Mutating a minibinder against the dehydrogenase YdfG

The target was the NADP-dependent 3-hydroxy acid dehydrogenase YdfG, from the Terrabacteria group: MKIAIVTGASSGLGAAFVRRLDALGGLDEIWGVARRGERMEALAAELRTPMRPLALDLTRLESVENLRVLMRAEAPEVAVLVNAAGFGKFGTCAELTLQETCGMIDLNCRAAAALTAAVLPYMGRGSRVLEICSSAAFQPLPGFNVYAATKAFLLRYSRALRWEAAPRGIRVTAVCPGWIRTDFMDVARDTKNGRTVRSFPFAQRPETVARRALRNSRLLAVTTCGLPALVQRVASKFLPHCFIMACWEGLRRA

The starting binder had 63 residues and three helices: DFDFKEYFKKYFGFDWDDLSPEEQEFMKAFLKLMQEYKDAYKNGGDEEELKKYFKQFFKYLFF

The predicted pose of the binder on its target:
């Protein structure tokens, strides 16, 4: 049985990946992982490929262990893993709650790494791992600090894993989009200091990001999927981070 | 035989042809600004010279 696994599958970019994988075909099932099964069931009704909803809270390590048990029992061939589950909150260290800080680390870092490790044994030659990072990973961002740090964690993890997995013919890609028109923007603003967040009029469509990411995952270790993220990748390679942070602070205060 | 587009894709992880003509011009202008800043910084540009680049980069970063 040949499957894809998509975390964060109930909405936003994760749902866009599910729809794109369905459109591409060639899978027996798509396994969607998200906290809420109802939205995944609605998504499943749109697809030609059977979708298996797994209602799991990935901030809990036992959820990853539950998936490991299922994988051992069914031993599927995993053609694609998309780690799209994640969230961000704007705020300084002082403004974020411990739950917000730890929750971002637990979901964006621990869950992603643990799930990748759990799935990797069921992948083979031609299989692909897509780790959904962000252009926020490319430089430090005051007031978006924890989120940016978690995406930097995942970017570095993804690049090293690509080398480790290469002998098995498994490709690993860090997907680093800019701002995307999803519920992520609303969640990120929903903090005790939400007014510190500007509107980002250049937000990309999730469908475009998913399409480009899946295409580029055949060849590239890192993909930016759009102009805003490309600009940030180029800038972060050559400009001092303190200069970039100063520009970011200017945007936040305007 | 140097292939700019293949080098750009390999180094920056982006297919140049995914950019519209307007986006390509935007990116070219950005790259030119970066080179000018790097030259000014490398040549020991003073505080006032380097600060003028800040406003120019504001148009490109985080948009």
């Amino acid at each position: 049985m040949k499957i894809a696994i998509v975390t964060g599958a109930s909405s936003g970019l994760g749902a866009a990946f599910v729809r794109r994988l369905d459109a591409l075909g060639g899978l027996d099932e798509i396994w969607g992982v998200a906290r809420r099964g109802e939205r995944m069931e609605a998504l499943a009704a749109e697809l030609r490929t059977p979708m298996r909803p797994l209602a799991l809270d990935l901030t809990r390590l036992e959820s990853v262990e539950n998936l490991r048990v299922l994988m051992r029992a069914e031993a599927p061939e995993v053609a694609v893993l998309v780690n799209a589950a994640g969230f961000g909150k704007f705020g300084t260290c002082a403004e974020l709650t411990l739950q917000e800080t730890c929750g971002m680390i637990d979901l964006n870092c621990r869950a992603a790494a643990a799930l990748t490790a759990a799935v990797l044994p069921y992948m083979g030659r031609g299989s692909r791992v897509l780790e959904i990072c962000s252009s926020a990973a490319f430089q430090p961002l005051p007031g978006f600090n924890v989120y940016a740090a978690t995406k930097a964690f995942l970017l570095r993890y993804s690049r090293a894993l690509r080398w480790e997995a290469a002998p098995r013919g498994i490709r690993v890609t860090a997907v680093c989009p800019g701002w995307i028109r999803t519920d992520f923007m609303d969640v990120a603003r929903d903090t005790k200091n939400g007014r510190t967040v500007r509107s980002f009029p250049f937000a990309q469509r999730p469908e475009t990001v998913a399409r480009r990411a899946l295409r580029n995952s055949r060849l590239l270790a890192v993909t930016t999927c759009g102009l805003p993220a490309l600009v940030q990748r180029v800038a972060s390679k050559f400009l001092p981070h303190c200069f970039i942070m100063a520009c970011w602070e200017g945007l936040r205060r305007a | 035989d140097f292939d700019f587009k293949e080098y750009f894709k390999k180094y920056f992880g982006f297919d140049w042809d995914d950019l519209s003509p307007e986006e390509q011009e935007f990116m070219k202008a950005f790259l030119k600004l970066m080179q000018e800043y790097k030259d000014a910084y490398k040549n020991g540009g003073d505080e006032e010279e380097l600060k003028k680049y800040f406003k120019q980069f504001f148009k490109y970063l985080f948009f």

The site lay mostly near the target's C-terminus, where a largely hydrophobic, helical surface from Leu227 to Leu251 adjoined a polar edge bearing Arg212, Arg215, Thr223 and Thr224. The structures and the binding outcomes drawn from them were all computed, not measured. Each design was made from the best so far, called the parent. Residues numbered up to 63 are the binder's, and higher numbers are the target's.

1. The first design carried p.Phe26His/p.Leu61Ile. Binder Phe26 had rested on target Leu227, and Leu61 on Cys247. The pair was predicted to diminish binding, so the parent stayed. No reliable pose emerged, which left no contacts to explain the loss or assign it to either mutation.

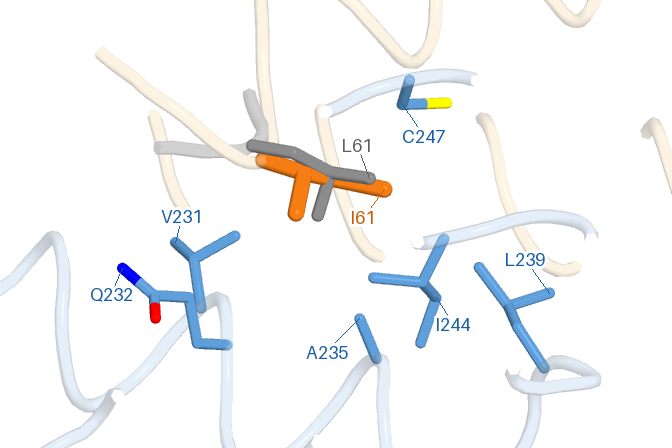
Here p.Leu61Ile is shown with the old side chain gray, the new one orange, and target residues, including Ile244 and Cys247, blue. Throughout, dashed lines are the polar contacts of just the one model drawn; the discussion ignores those that don't recur across predictions.

2. Next, p.Met27Arg replaced a helix 2 methionine that lay against Leu227, Leu230 and Val234. Predicted binding was essentially unchanged, and the parent was kept. Arg27 only grazed Leu227, while the binder shifted and its Gly13 backbone gained hydrogen bonds to Arg215 and Asn216. These may have offset the lost hydrophobic packing.

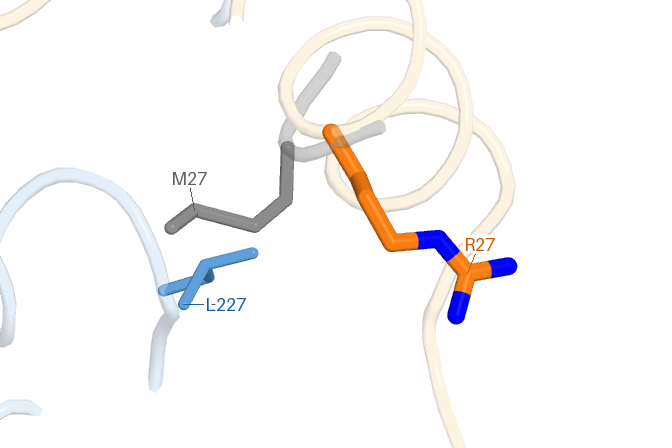
With the old binder laid onto the new pose, p.Met27Arg appears beside target Leu227.

3. All three helices changed in p.Phe14Val/p.Lys38His/p.Leu61Val. Phe14 had touched Cys225, Gly226 and Leu230, Lys38 had brushed Phe238, and Leu61 had met Cys247. The combination was predicted to boost binding and became the parent. Val14 lay against Asn216 and Leu220, Val61 against Ile244 and Cys247, and His38 made no lasting contact. The pose shifted, bringing Phe2 and Phe4 onto Phe238 and Tyr7 onto Lys237. This new aromatic packing plausibly helped, though no single mutation could be credited.

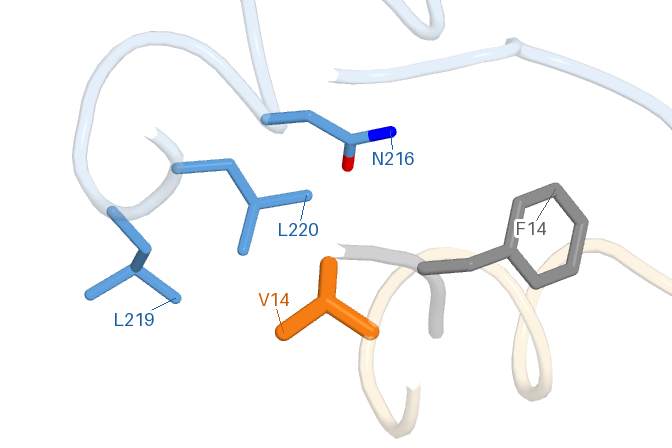
Target Asn216, Leu219 and Leu220 accompany p.Phe14Val, with the old binder laid onto the new pose.

4. Then came p.Phe30Leu/p.Tyr53Phe/p.Phe54Ile. Phe30 had covered Val231, Val234 and Ala235, Phe54 had met Pro240 and Phe243, and Tyr53 had no consistent target partner. Predicted binding diminished sharply, and the design was dropped. It could not be placed with confidence, so lost aromatic packing remained only a possible cause.

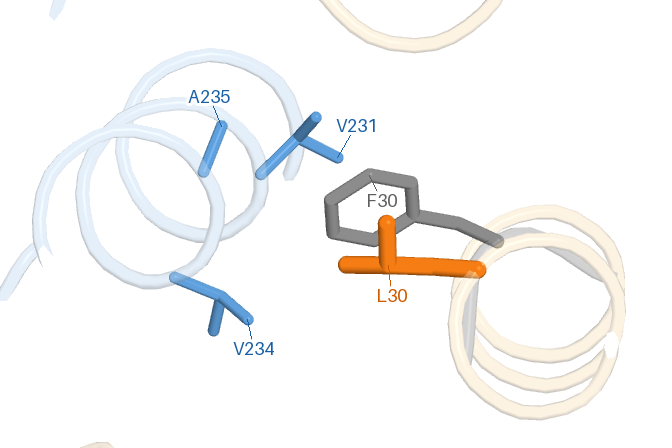
The variant is laid onto the parent's pose to show p.Phe30Leu near target Val231, Val234 and Ala235.

5. This design combined p.Asp15Glu/p.Phe26His/p.Phe58Tyr. Asp15 had hydrogen-bonded to Thr223 and Thr224, Phe26 had touched Leu227 and Val231, and Phe58 had touched Phe243 and Cys247. A predicted boost in binding made it the parent. Glu15 kept the threonine bonds and also reached the Cys225 backbone, Tyr58 bonded to the Gly250 backbone, and His26 stayed on Leu227. Glutamate's extra reach and tyrosine's hydroxyl may both have contributed. His26, also present in design 1, was evidently acceptable in this setting.

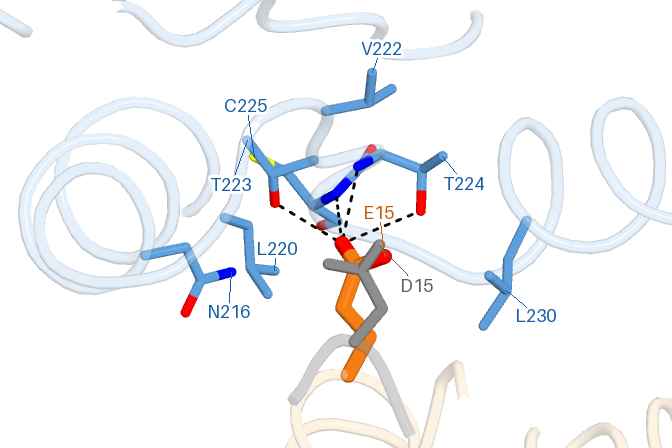
The view of p.Asp15Glu includes target Leu220, Thr223, Thr224 and Cys225.

6. On its own, p.His26Trp enlarged the ring resting on Leu227. It was predicted to diminish binding greatly, so histidine stayed. No dependable pose was found. Since phenylalanine and histidine had both been accommodated, the larger indole may simply not have fitted.

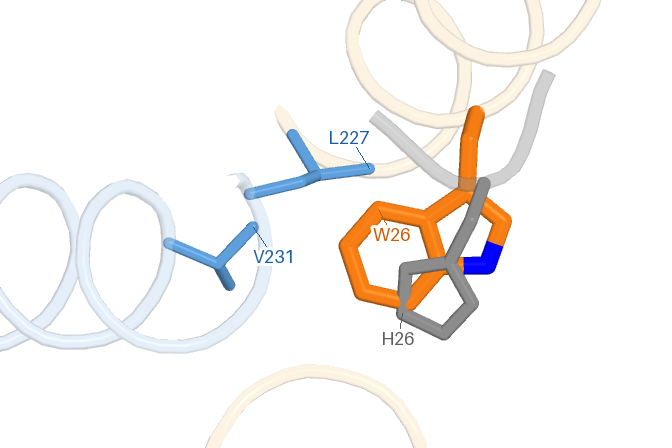
Target Leu227 and Val231 are drawn beside p.His26Trp.

7. Another single mutation, p.Tyr11Asn, changed a helix 1 tyrosine that by now had no persistent contact with the target. Modelled binding was boosted, and the mutation was carried forward. Asn11 made no persistent contact either, so the interface did not explain the gain.

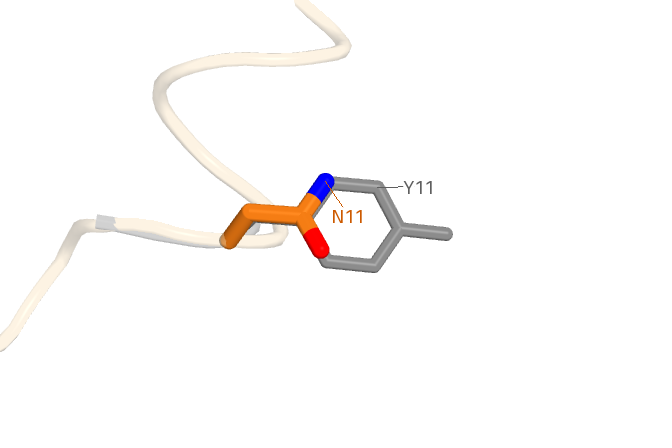
No target residue is near enough to be drawn with p.Tyr11Asn.

8. In p.Lys9Met/p.Phe54Ile, the outgoing lysine had no stable target partner, while the phenylalanine had spanned Phe243, Ala246 and Cys247. The pair was predicted to boost binding and gave the next parent. Met9 stayed unengaged, Ile54 kept only Phe243, and the Val61 backbone gained a hydrogen bond to Gln232. A smaller residue at 54 may have let helix 3 settle differently, although the two mutations were not separated.

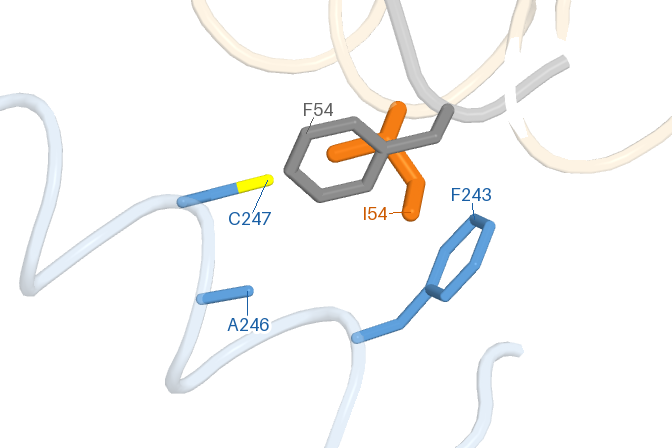
Here p.Phe54Ile appears with target Phe243, Ala246 and Cys247.

9. With p.Glu15Ser, the design shortened a side chain that had touched Leu220 and hydrogen-bonded to Thr223, Thr224 and Cys225. Predicted binding was greatly diminished, and the parent stood. Ser15 had no steady hold on the target, and Asp18 also lost its contacts with Arg212, salt bridge included. Serine was probably too short to reach the loop, and its release may have loosened the neighbouring interactions.

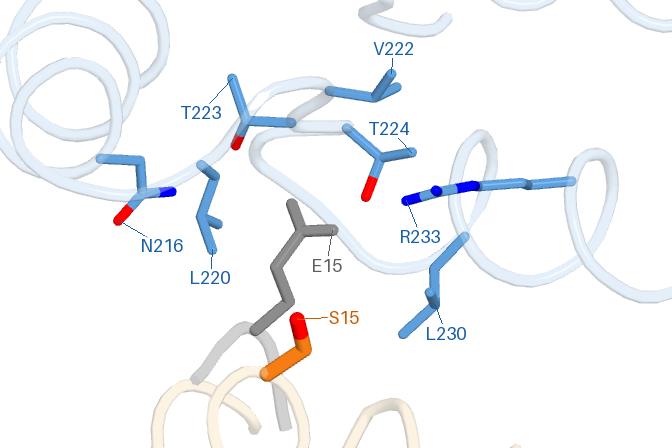
Around p.Glu15Ser are target residues including Leu220, Thr223 and Thr224.

10. Two aromatic rings were exchanged in p.Phe30Leu/p.Phe57Met. Phe30 had lain across Val231, Val234 and Ala235, and Phe57 against Leu239. The design was predicted to diminish binding and was set aside. Met57 still met Leu239, but Leu30 reached only Val231, and Tyr37 lost Leu239 and Phe243. Thinner coverage of the hydrophobic surface was a likely cause, with either mutation possibly responsible.

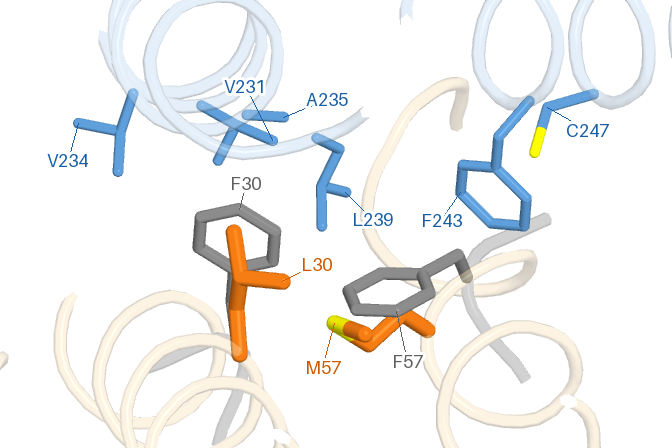
The view of p.Phe30Leu/p.Phe57Met includes target Val231, Val234, Ala235 and Leu239.

11. Next was p.Tyr7Met/p.Asp18Trp/p.Phe57Met. Tyr7 had leaned on Lys237 and Phe238, Asp18 had formed salt bridges with Arg212 and Arg215, and Phe57 had touched Leu239. Computed binding diminished steeply, leaving the parent in place. Trp18 lay on Asn216 and Leu220, Met7 kept only Phe238, and Met57 moved to Phe243. Glu15 also lost its bond to Cys225. Removing the charge that paired with the arginines probably mattered, though that change was not isolated.

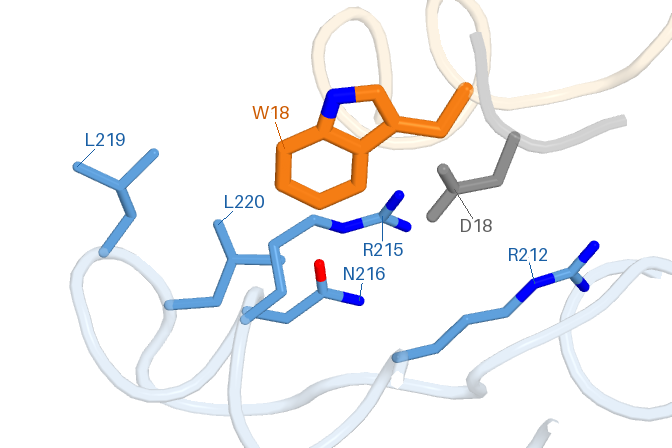
Target Arg212, Arg215, Asn216 and Leu220 are shown around p.Asp18Trp.

12. In p.Phe8Met/p.Phe57Met, methionines replaced Phe8, which had touched Leu230 and Val234, and Phe57, which had touched Leu239. The prediction was diminished binding, and neither was retained. Met8 held only Leu230. Met57 added Phe243, but Tyr37 lost that residue and Val61 lost its bond to Gln232. Flexible chains may have supported the interface less well than rigid rings.

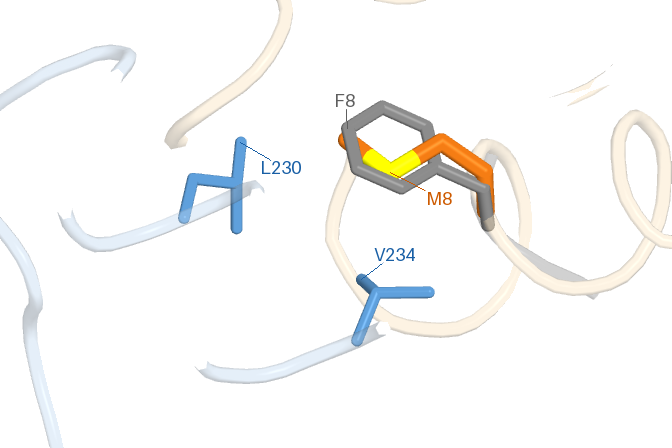
Here p.Phe8Met is drawn with target Leu230 and Val234.

13. Polar side chains arrived with p.Phe12Arg/p.Val14Asn/p.Met34Asp. Phe12 had nestled against Leu230, Arg233 and Val234, Val14 had skimmed Asn216 and Leu220, and Met34 had met Phe238 and Leu239. The set was predicted to diminish binding severely and was discarded. Asn14 hydrogen-bonded to Asn216, but Arg12 sat near the likewise positive Arg233, and Asp34 hardly reached its hydrophobic neighbours. Charge repulsion and a carboxylate facing nonpolar surface were both plausible costs.

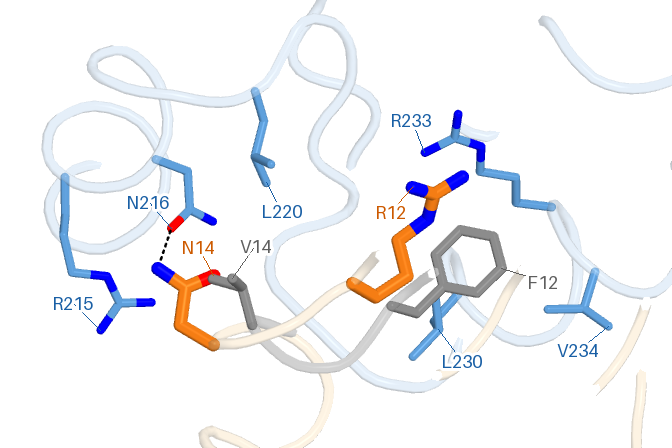
The view of p.Phe12Arg/p.Val14Asn includes target Arg215, Asn216, Leu230 and Arg233.

14. This design carried p.Asp18Glu/p.Phe30Leu/p.Tyr58Gly. Asp18 had paired with Arg212 and Arg215, Phe30 had covered Val231, Val234 and Ala235, and Tyr58 had rested on Cys247. Modelled binding diminished, so the parent remained. Glu18 gained a bond to Asn216 but lost the Arg212 salt bridge, Leu30 met only Val231, and Gly58 scarcely reached Cys247. Glu15 also let go of Thr223. Several losses probably added up, and glycine may have destabilized helix 3.

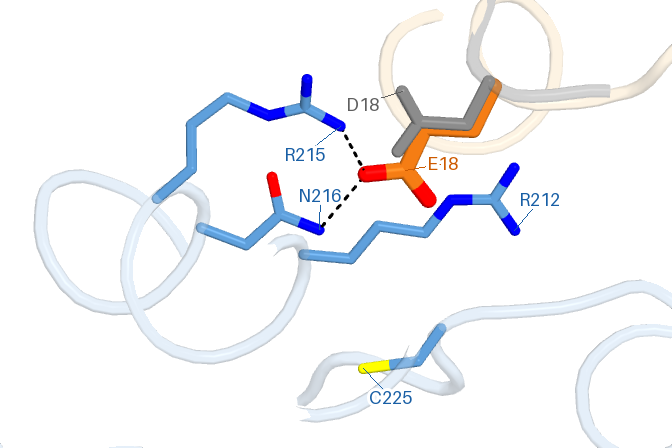
Target Arg212, Arg215, Asn216 and Cys225 accompany p.Asp18Glu.

15. In p.Phe12Trp/p.Glu15Met/p.Phe57Met, Phe12 had touched Leu230, Arg233 and Val234, Glu15 had bonded to the loop from Thr223 to Cys225, and Phe57 had met Leu239. Binding was predicted to diminish greatly, and the design was not kept. Trp12 extended to Lys237 and Phe238 and Met57 moved to Phe243, while Met15 merely brushed Arg215. As with serine, losing the loop hydrogen bonds was the likeliest cause, since methionine offered length without a carboxylate.

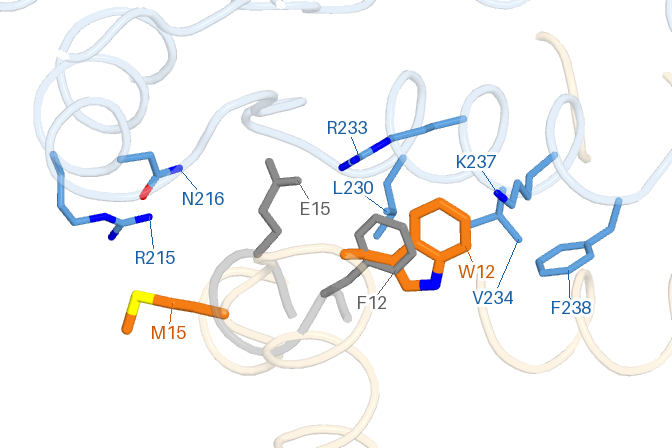
Here p.Phe12Trp/p.Glu15Met appears with target residues including Arg215, Arg233, Lys237 and Phe238.

The best overall was design 8, predicted to bind far better than the start: DFDFKEYFMKNFGVEWDDLSPEEQEHMKAFLKLMQEYHDAYKNGGDEEELKKYIKQFYKYVFF

It carried p.Lys9Met/p.Tyr11Asn/p.Phe14Val/p.Asp15Glu/p.Phe26His/p.Lys38His/p.Phe54Ile/p.Phe58Tyr/p.Leu61Val, and its interface was modelled with confidence.

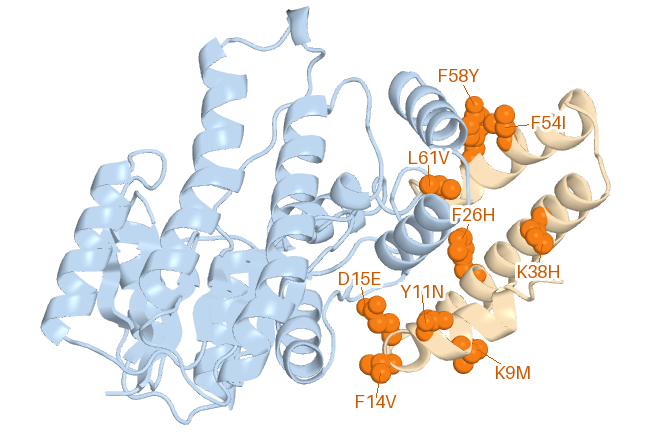
The final complex has the target in pale blue and the binder in pale orange, with side chains that differ from the start as orange spheres.

For this target, the predictions favored broad hydrophobic coverage beside two acidic anchors. Glu15 hydrogen-bonded to the loop from Thr223 to Cys225, and Asp18 paired with Arg212 and Arg215. The evidence was firmer for position 15, which was changed alone.

Binder Phe8, Phe12 and Phe30 covered the helix around Val234, while Phe2, Phe4, Tyr7 and Met34 gathered on Phe238, and Tyr37 and Phe57 met Leu239. Phe62, never varied, lay among Leu141, Ile244, Trp248 and Leu251. Histidine was accommodated at 26, and smaller branched side chains at 54 and 61.

The predictions disfavored serine at 15 and tryptophan at 26. On the weaker evidence of combined mutations, they also argued against removing the acid at 18, placing charges at 12 or 34, and trading the rings at 8, 30, 57 or 58 for nonaromatic residues.